# Mutating a minibinder against a peptidase M15A domain

An arginine juts from a helix on the target, a positive charge among the aromatic rings of two phenylalanines and a tyrosine. Nearby strands and loops complete the site. The target is a peptidase M15A C-terminal domain-containing protein from a Deltaproteobacteria bacterium, and its designed partner is an 88-residue minibinder. All structures and binding effects here are computed predictions, with nothing measured.

Target sequence: MVNWKYVKYFKPEEFDDPLYPGSGRLIDGVLLYMLVRLREETGWPIRPHHEVGGCVDVDGSHGHAENSYHLLENGAMAVDFHFITTASFREQFYAVCNAGFPGIGVYQDWAHPGFHVDRRPKNRTQIWKRENGKYIYILR

Starting binder: MLDYKKLEERLDKLPDKNGGKQFKDMVKNVYKANPDNPLLIIGIAKMYLELLKKDLKKAGVTKKQIKTLEKGANKIIKKMEKEYEEMQ

Predicted complex (target, then binder):
């Protein structure tokens, strides 16, 4: 379990499943560390999309498939977020890539364009984008 | 791991102009950050190229110049894919 008193830049409620206050404390610690490092290296604030179920998903109520890394039963190893920055979206993608997440979703069609990141096994590495509601997978 | 010396040699053949430097810098840096995940390097290169092409168009780079970059970048990506497949 994450020791939140030593966590920079983030509070656990930023990762809550909206139906289960406090559940954000259960986010995967390695994923959280990677986000902290990403925030520190870029200097760009990170806004997790917890209010729409884009972080911890306790019971699958937010439209995630049963094998989703957002699900608590699968380790809560995924976060949807956007940066607060004037950097171009390409520069934002580059920064996300340098952090080394083996799962990266690119969502320019969100209200706040941003990213899904996860800690899937490296042999299942996947990068995708969504354009106008359609998913386009780059690897496999 | 992908052979960095071979990768660097192929990247160095891509001209810097019209997005080439940005593409090469990205591949080199992503490799250094993630040398143990060839799939990630390949996937990032493909996606970054798409985003780069959009930015070049907005900056007024011509369709022909963007196509030239794309052809060179895709050749490098295909070499990485082939090298990865040979590891399997």
């Amino acid at each position: 379990m994450v020791n939140w008193k030593y966590v920079k830049y983030f509070k656990p409620e930023e990762f809550d499943d909206p139906l289960y206050p406090g559940s954000g404390r259960l986010i995967d610690g390695v994923l959280l560390y990677m986000l902290v490092r990403l925030r520190e290296e870029t200097g760009w604030p990170i806004r997790p999309h917890h209010e729409v179920g884009g972080c911890v998903d306790v019971d699958g109520s937010h439209g995630h498939a049963e094998n989703s890394y957002h699900l608590l039963e699968n380790g809560a190893m995924a976060v949807d977020f956007h940066f607060i920055t004037t950097a171009s979206f390409r520069e934002q993608f580059y920064a996300v890539c340098n952090a080394g997440f083996p799962g990266i979703g690119v969502y320019q069609d969100w209200a706040h364009p941003g990213f899904h990141v996860d800690r899937r096994p490296k042999n299942r590495t996947q990068i995708w984008k969504r354009e106008n509601g359609k998913y386009i997978y780059i690897l496999r | 791991m992908l052979d960095y010396k071979k990768l660097e040699e192929r990247l160095d053949k891509l001209p810097d102009k019209n997005g080439g430097k940005q593409f090469k810098d990205m591949v080199k840096n992503v490799y250094k950050a993630n040398p143990d995940n060839p799939l990630l390097i390949i996937g990032i290169a493909k996606m970054y190229l798409e985003l780069l092409k959009k930015d070049l168009k907005k900056a007024g780079v011509t369709k022909k110049q963007i196509k030239t970059l794309e052809k060179g970048a895709n050749k490098i990506i295909k070499k990485m894919e082939k090298e990865y497949e040979e590891m399997q």

That arginine is the target's R90, and it faces the binder's third helix. Each candidate carries one binder mutation and is compared with the baseline, the best design so far.

## V30I

In the binder's second helix, V30 grazes the target's Y94 and N98. Isoleucine here is predicted to be neutral, so the starting design remains the baseline. The larger side chain rests against target residues Y94, C97 and N98, and binder L40 gains the target's I127, but the added contact brings no evident advantage.

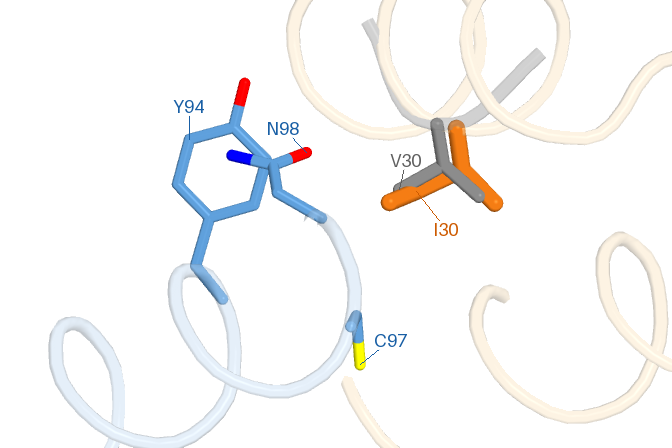
V30I beside target Y94, C97 and N98, with the old side chain gray, the new one orange and target residues blue. Each close-up shows one of several predicted models, with close polar atoms joined by dashes; only those that persist from model to model count as bonds in the text.

## M47K

The binder's M47, in helix 3, nestles among the target's F93, V106, I127, W128, K129 and I138. The lysine candidate scores far below the baseline. No reliable bound arrangement emerges, probably because a charge is costly to bury in this largely nonpolar patch.

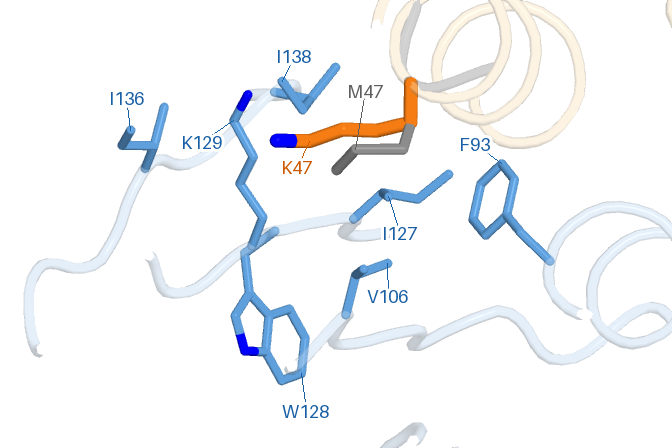
M47K laid onto the earlier pose, with target F93, V106, I127, W128, K129, I136 and I138.

## M26D

From helix 2, binder M26 leans on the target's Y94. Replacing it with aspartate is predicted to be strongly deleterious. The binder can no longer be placed with confidence, and a short, charged side chain is likely a poor partner for the aromatic ring.

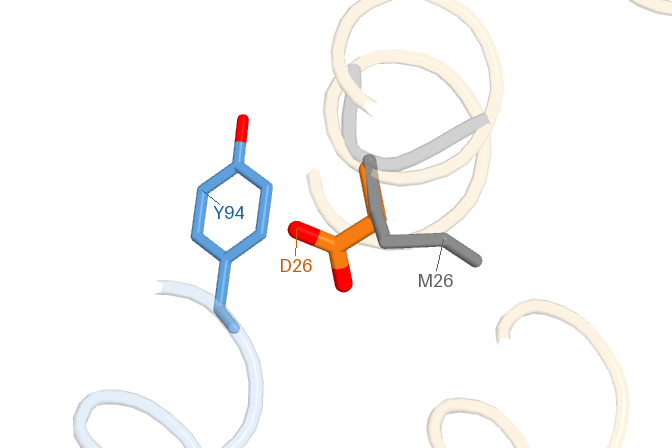
M26D laid onto the earlier pose beside target Y94.

## D36S

D36, in a binder loop, forms a salt bridge with the target's K122. With serine, the candidate scores about level with the baseline and is not kept. Serine hydrogen-bonds to the same lysine, which may make up for the lost charge pair.

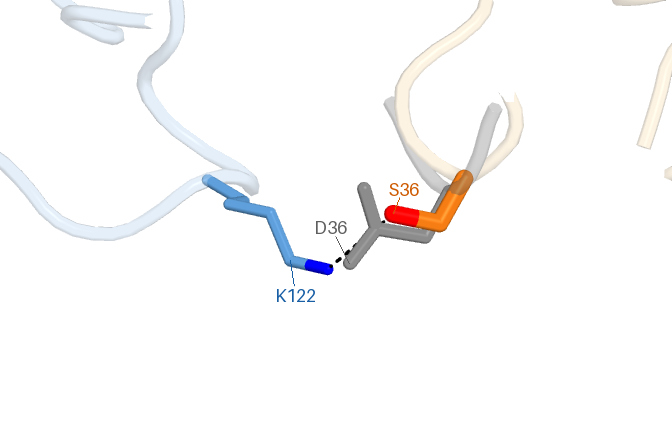
D36S beside target K122.

## L39A

Early in helix 3, binder L39 lies against the target's T125. Trimming it to alanine is predicted to be neutral, and the baseline stays. Alanine only brushes target L139, while binder L40 trades target G100 for I127. The leucine's bulk seems dispensable.

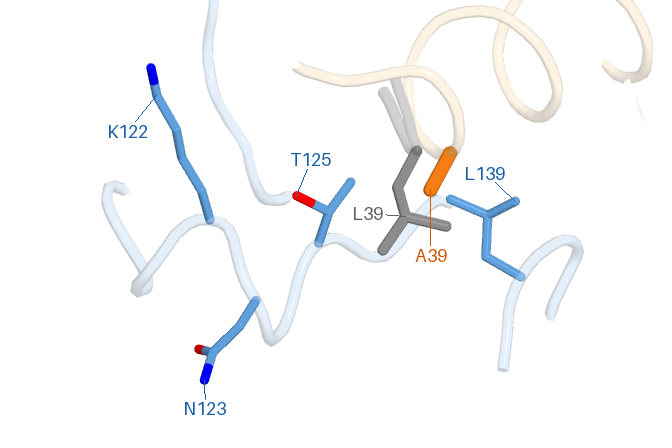
L39A with target K122, N123, T125 and L139.

## L51Q

Binder L51 fits against the target's F89, R90 and F93. Glutamine scores far below the baseline, with no dependable model of the complex. Though similar in size to leucine, it ends in a polar amide that probably lacks hydrogen-bond partners between the phenylalanines.

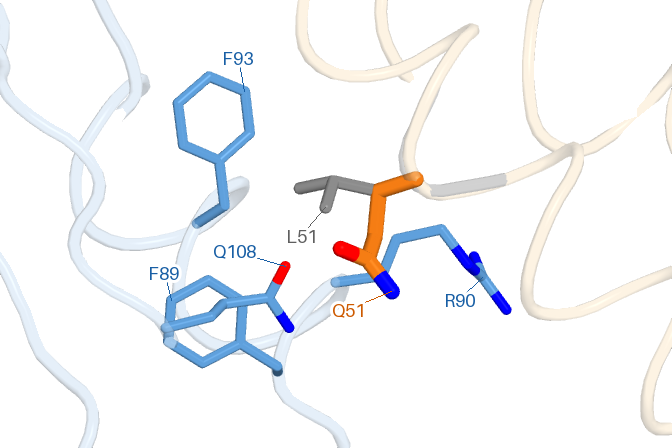
L51Q laid onto the earlier pose, with target F89, R90, F93 and Q108.

## N37D

The binder's loop residue N37 hydrogen-bonds to target T125. The mutation to aspartate is predicted to be beneficial, and this candidate becomes the baseline.

D37 itself holds no steady contact with the target. Binder D55 gains a hydrogen bond to target S88, but the binder loses N29's packing on Y94, D36's salt bridge to K122 and L39's contact with T125. These shifts do not readily explain the gain.

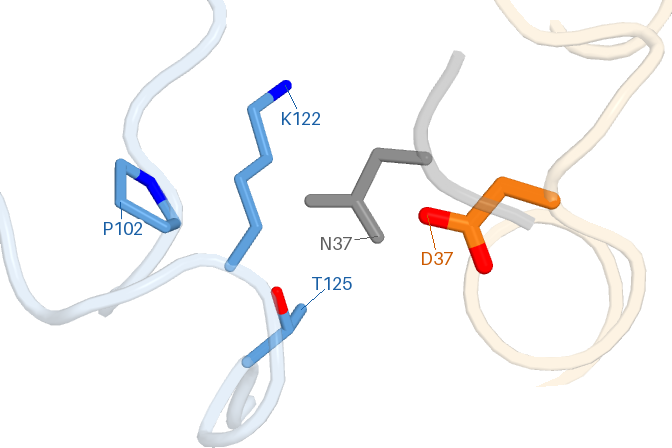
N37D with target P102, K122 and T125.

## K46S

In helix 3, binder K46 rests on the target's I138. The serine candidate scores below the baseline and is set aside. Serine hardly reaches I138, although binder L40 picks up target L139. Lysine's long hydrocarbon stem probably supplies useful packing here.

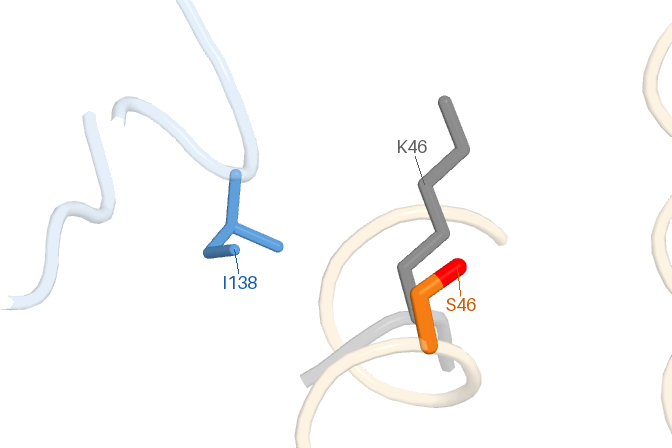
K46S beside target I138.

## M47L

In the current baseline, binder M47 touches the target's F93, V106, K129 and I138. Leucine scores above the baseline and is carried forward alongside N37D. Of those contacts, it retains only F93 and V106. Leucine is nonpolar, unlike the lysine tried earlier, and less flexible than methionine, so it may settle into the patch at lower cost.

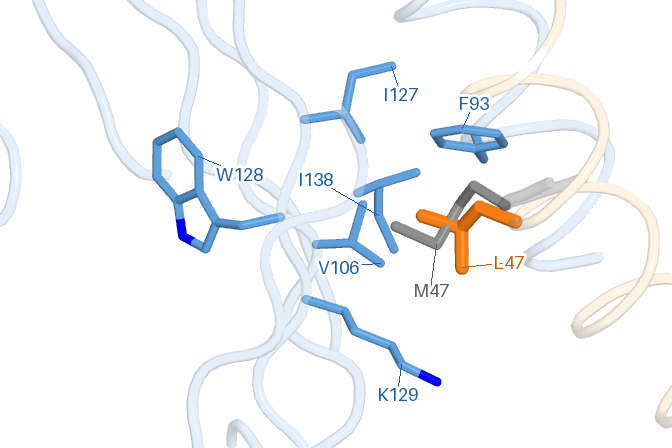
M47L with target F93, V106, I127, W128, K129 and I138.

## M26F

Binder M26, still lying against target Y94, now becomes phenylalanine. This is predicted to be strongly deleterious. The ring contacts the target's Y94 and C97, and packing increases elsewhere, though binder D55 loses its hydrogen bond to target S88. Taken with M26D, the result suggests a need for a side chain that is both nonpolar and pliable.

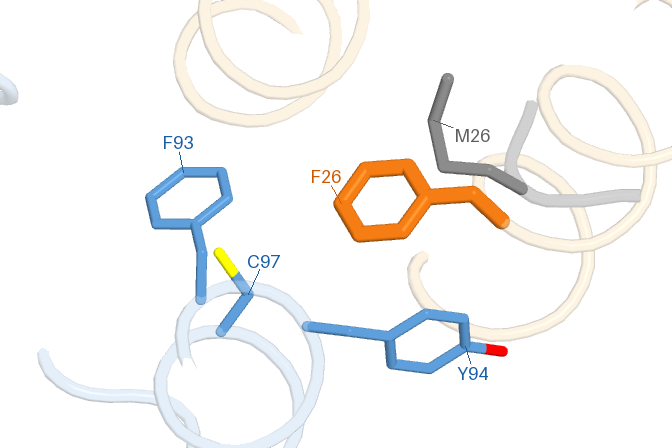
M26F with target F93, Y94 and C97.

## L52I

L52, in binder helix 3, sits against the target's R90. Its isomer isoleucine scores far below the baseline. The R90 contact survives and some packing appears elsewhere, but binder E50 loses a salt bridge to target K129, and binder D55 its bond to target S88. Branching next to the backbone may unsettle the helix, though the contacts leave the size of the drop unexplained.

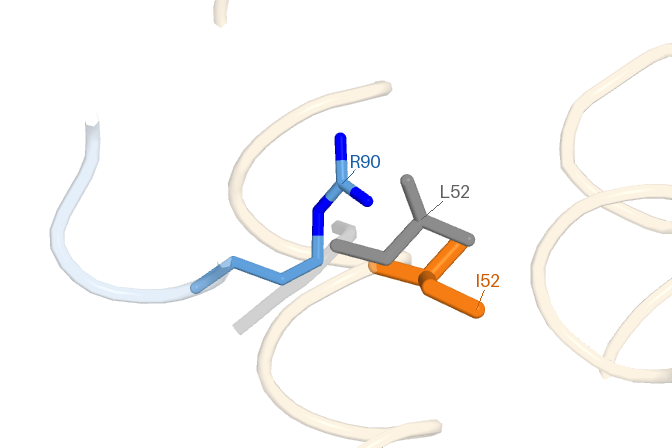
L52I beside target R90.

## V30I with N37D and M47L

Binder V30 now only skims the target's Y94, and isoleucine is tried again. The mutation is predicted to be deleterious. I30 makes fuller contact with Y94, which offers no clear reason for the decline. A mutation that is neutral in one background can carry a cost in another.

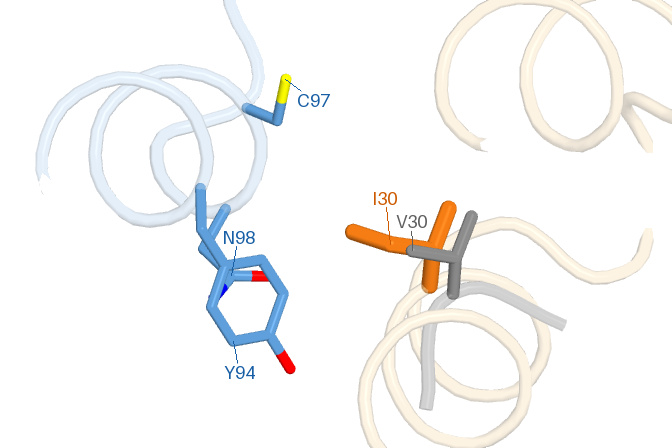
V30I with target Y94, C97 and N98.

## Y48D

The binder's Y48, in helix 3, hydrogen-bonds to target R90 and presses against both R90 and Y94. With aspartate, the candidate scores far below the baseline and has no trustworthy bound structure. Aspartate could in principle pair with arginine, but it probably cannot replace tyrosine's reach and broad ring.

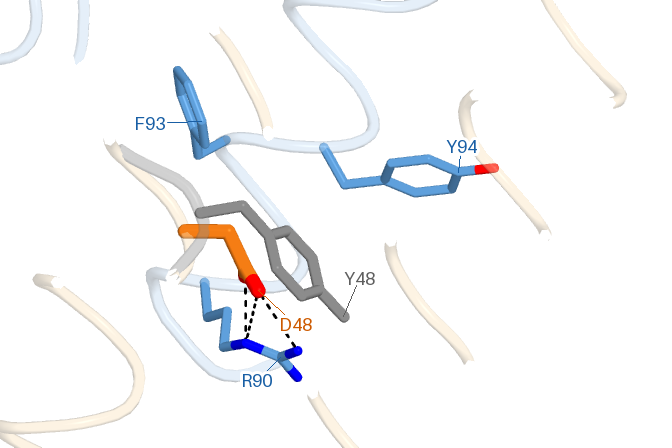
Y48D with target R90, F93 and Y94.

## L40N

Binder L40 makes only glancing contact with the target's T125, I127 and L139. Asparagine in its place is predicted to be strongly deleterious. The same light contacts remain, while binder K54 and D55 lose hydrogen bonds to target Q108 and S88, respectively. Asparagine is polar and a poorer helix former, so it may disturb how helix 3 sits.

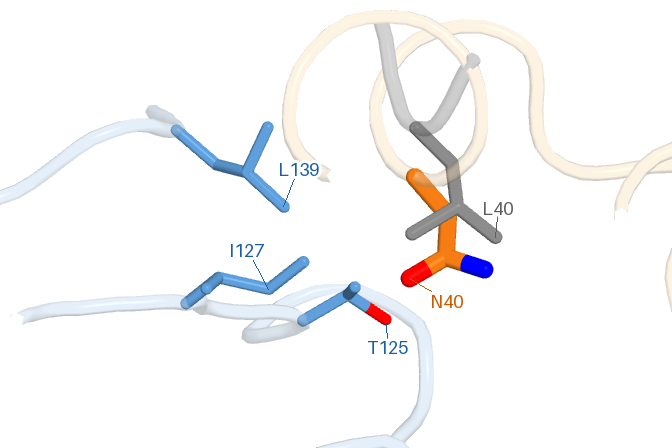
L40N with target T125, I127 and L139.

## D55N

Farther along helix 3, binder D55 forms a salt bridge with target R90 and a hydrogen bond with target S88. The asparagine candidate scores far below the baseline, and its placement on the target becomes uncertain. Because the shape hardly changes, the missing negative charge is the likely cause.

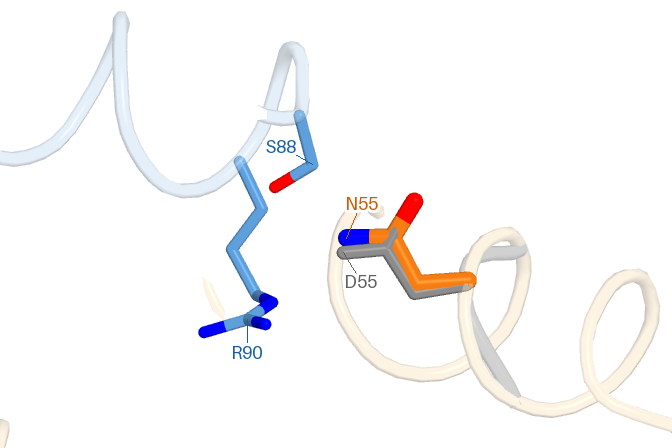
D55N laid onto the earlier pose, with target S88 and R90.

## I44G

Binder I44, in helix 3, contacts the target's C97 and I127, and glycine removes its side chain altogether. The mutation is predicted to be strongly beneficial and joins the baseline.

G44 only lightly touches target F93, C97 and I127. In binder helix 2, however, M26 gains target C97, while N29 and V30 settle against target Y94. Removing bulk may let that helix move closer, outweighing the loss of hydrogen bonds from binder K54 and D55 to target Q108 and S88.

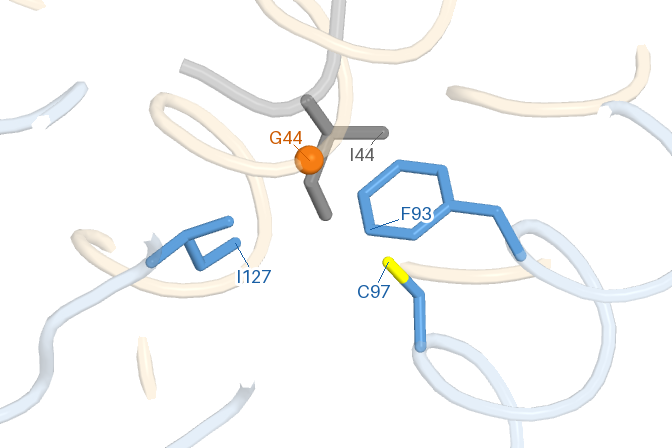
I44G with target F93, C97 and I127.

## G43Y

The neighboring binder residue G43 just reaches the target's I127, I138 and L139. Tyrosine here is predicted to be neutral and is not adopted. It spreads over target T125, Q126, I127, I138, L139 and R140, and binder K46 and E81 gain contacts, while binder L39 loses target L139. A wider interface does not necessarily improve predicted binding.

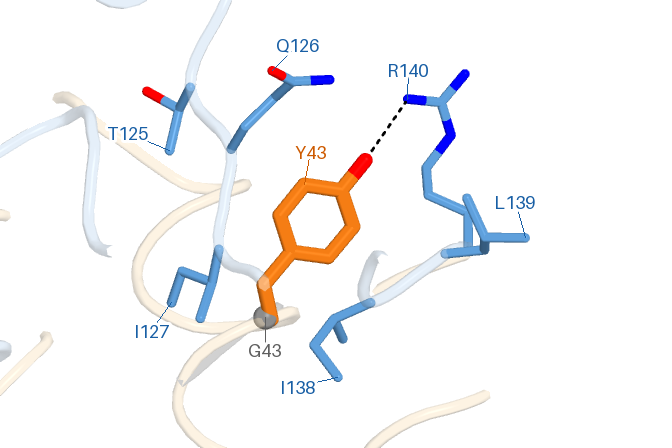
G43Y with target T125, Q126, I127, I138, L139 and R140.

## D37R

In this baseline, binder D37 touches the target's K122 and T125 and hydrogen-bonds to the latter. Reversing its charge with arginine scores about level, leaving the baseline unchanged. R37 keeps that hydrogen bond, adds another to the backbone of target G100 and rests on target P102. Repulsion from nearby K122 may offset those gains, but negative charge does not appear essential here.

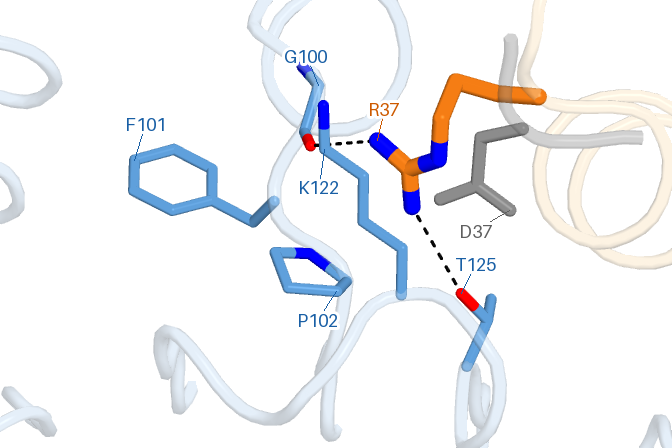
D37R with target G100, F101, P102, K122 and T125.

## The resulting design

The best design combines N37D, M47L and I44G. It scores far above the start, and its interface is predicted with confidence.

Final binder: MLDYKKLEERLDKLPDKNGGKQFKDMVKNVYKANPDDPLLIIGGAKLYLELLKKDLKKAGVTKKQIKTLEKGANKIIKKMEKEYEEMQ

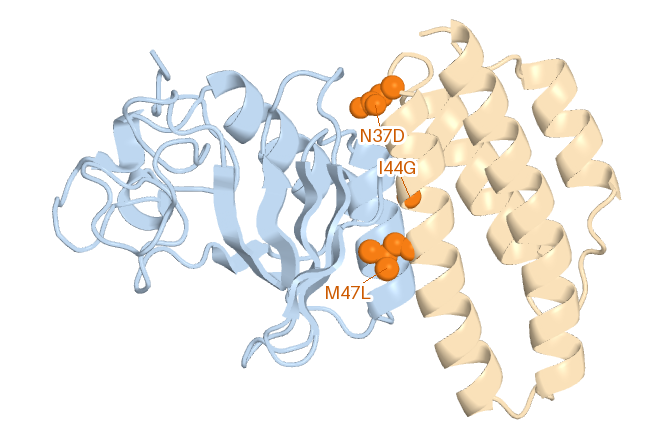
The final complex, with the target pale blue, the binder pale orange and side chains that differ from the start as orange spheres.

## What this target wants

The predictions favor a helix that surrounds the target's R90 and its aromatic neighbors. On the binder, that means a negative charge at 55, tyrosine at 48 and leucines at 51 and 52. Leucine at 47 suits the nonpolar patch at target F93 and V106, with support from leucine at 40 and a long side chain at 46.

They also favor glycine at binder position 44, apparently leaving room for M26, N29 and V30 to close around target Y94 and C97. Binder positions 36, 37, 39 and 43 look more tolerant, at least of the residues tried.

The mutations to avoid, by these predictions, put charged or polar groups at the binder's nonpolar positions 26, 40, 47 and 51, strip the ring from Y48 or neutralize D55. Even nonpolar swaps at 26, 30 and 52 can be costly, so the fit of a side chain seems to matter more than how much of the target it touches.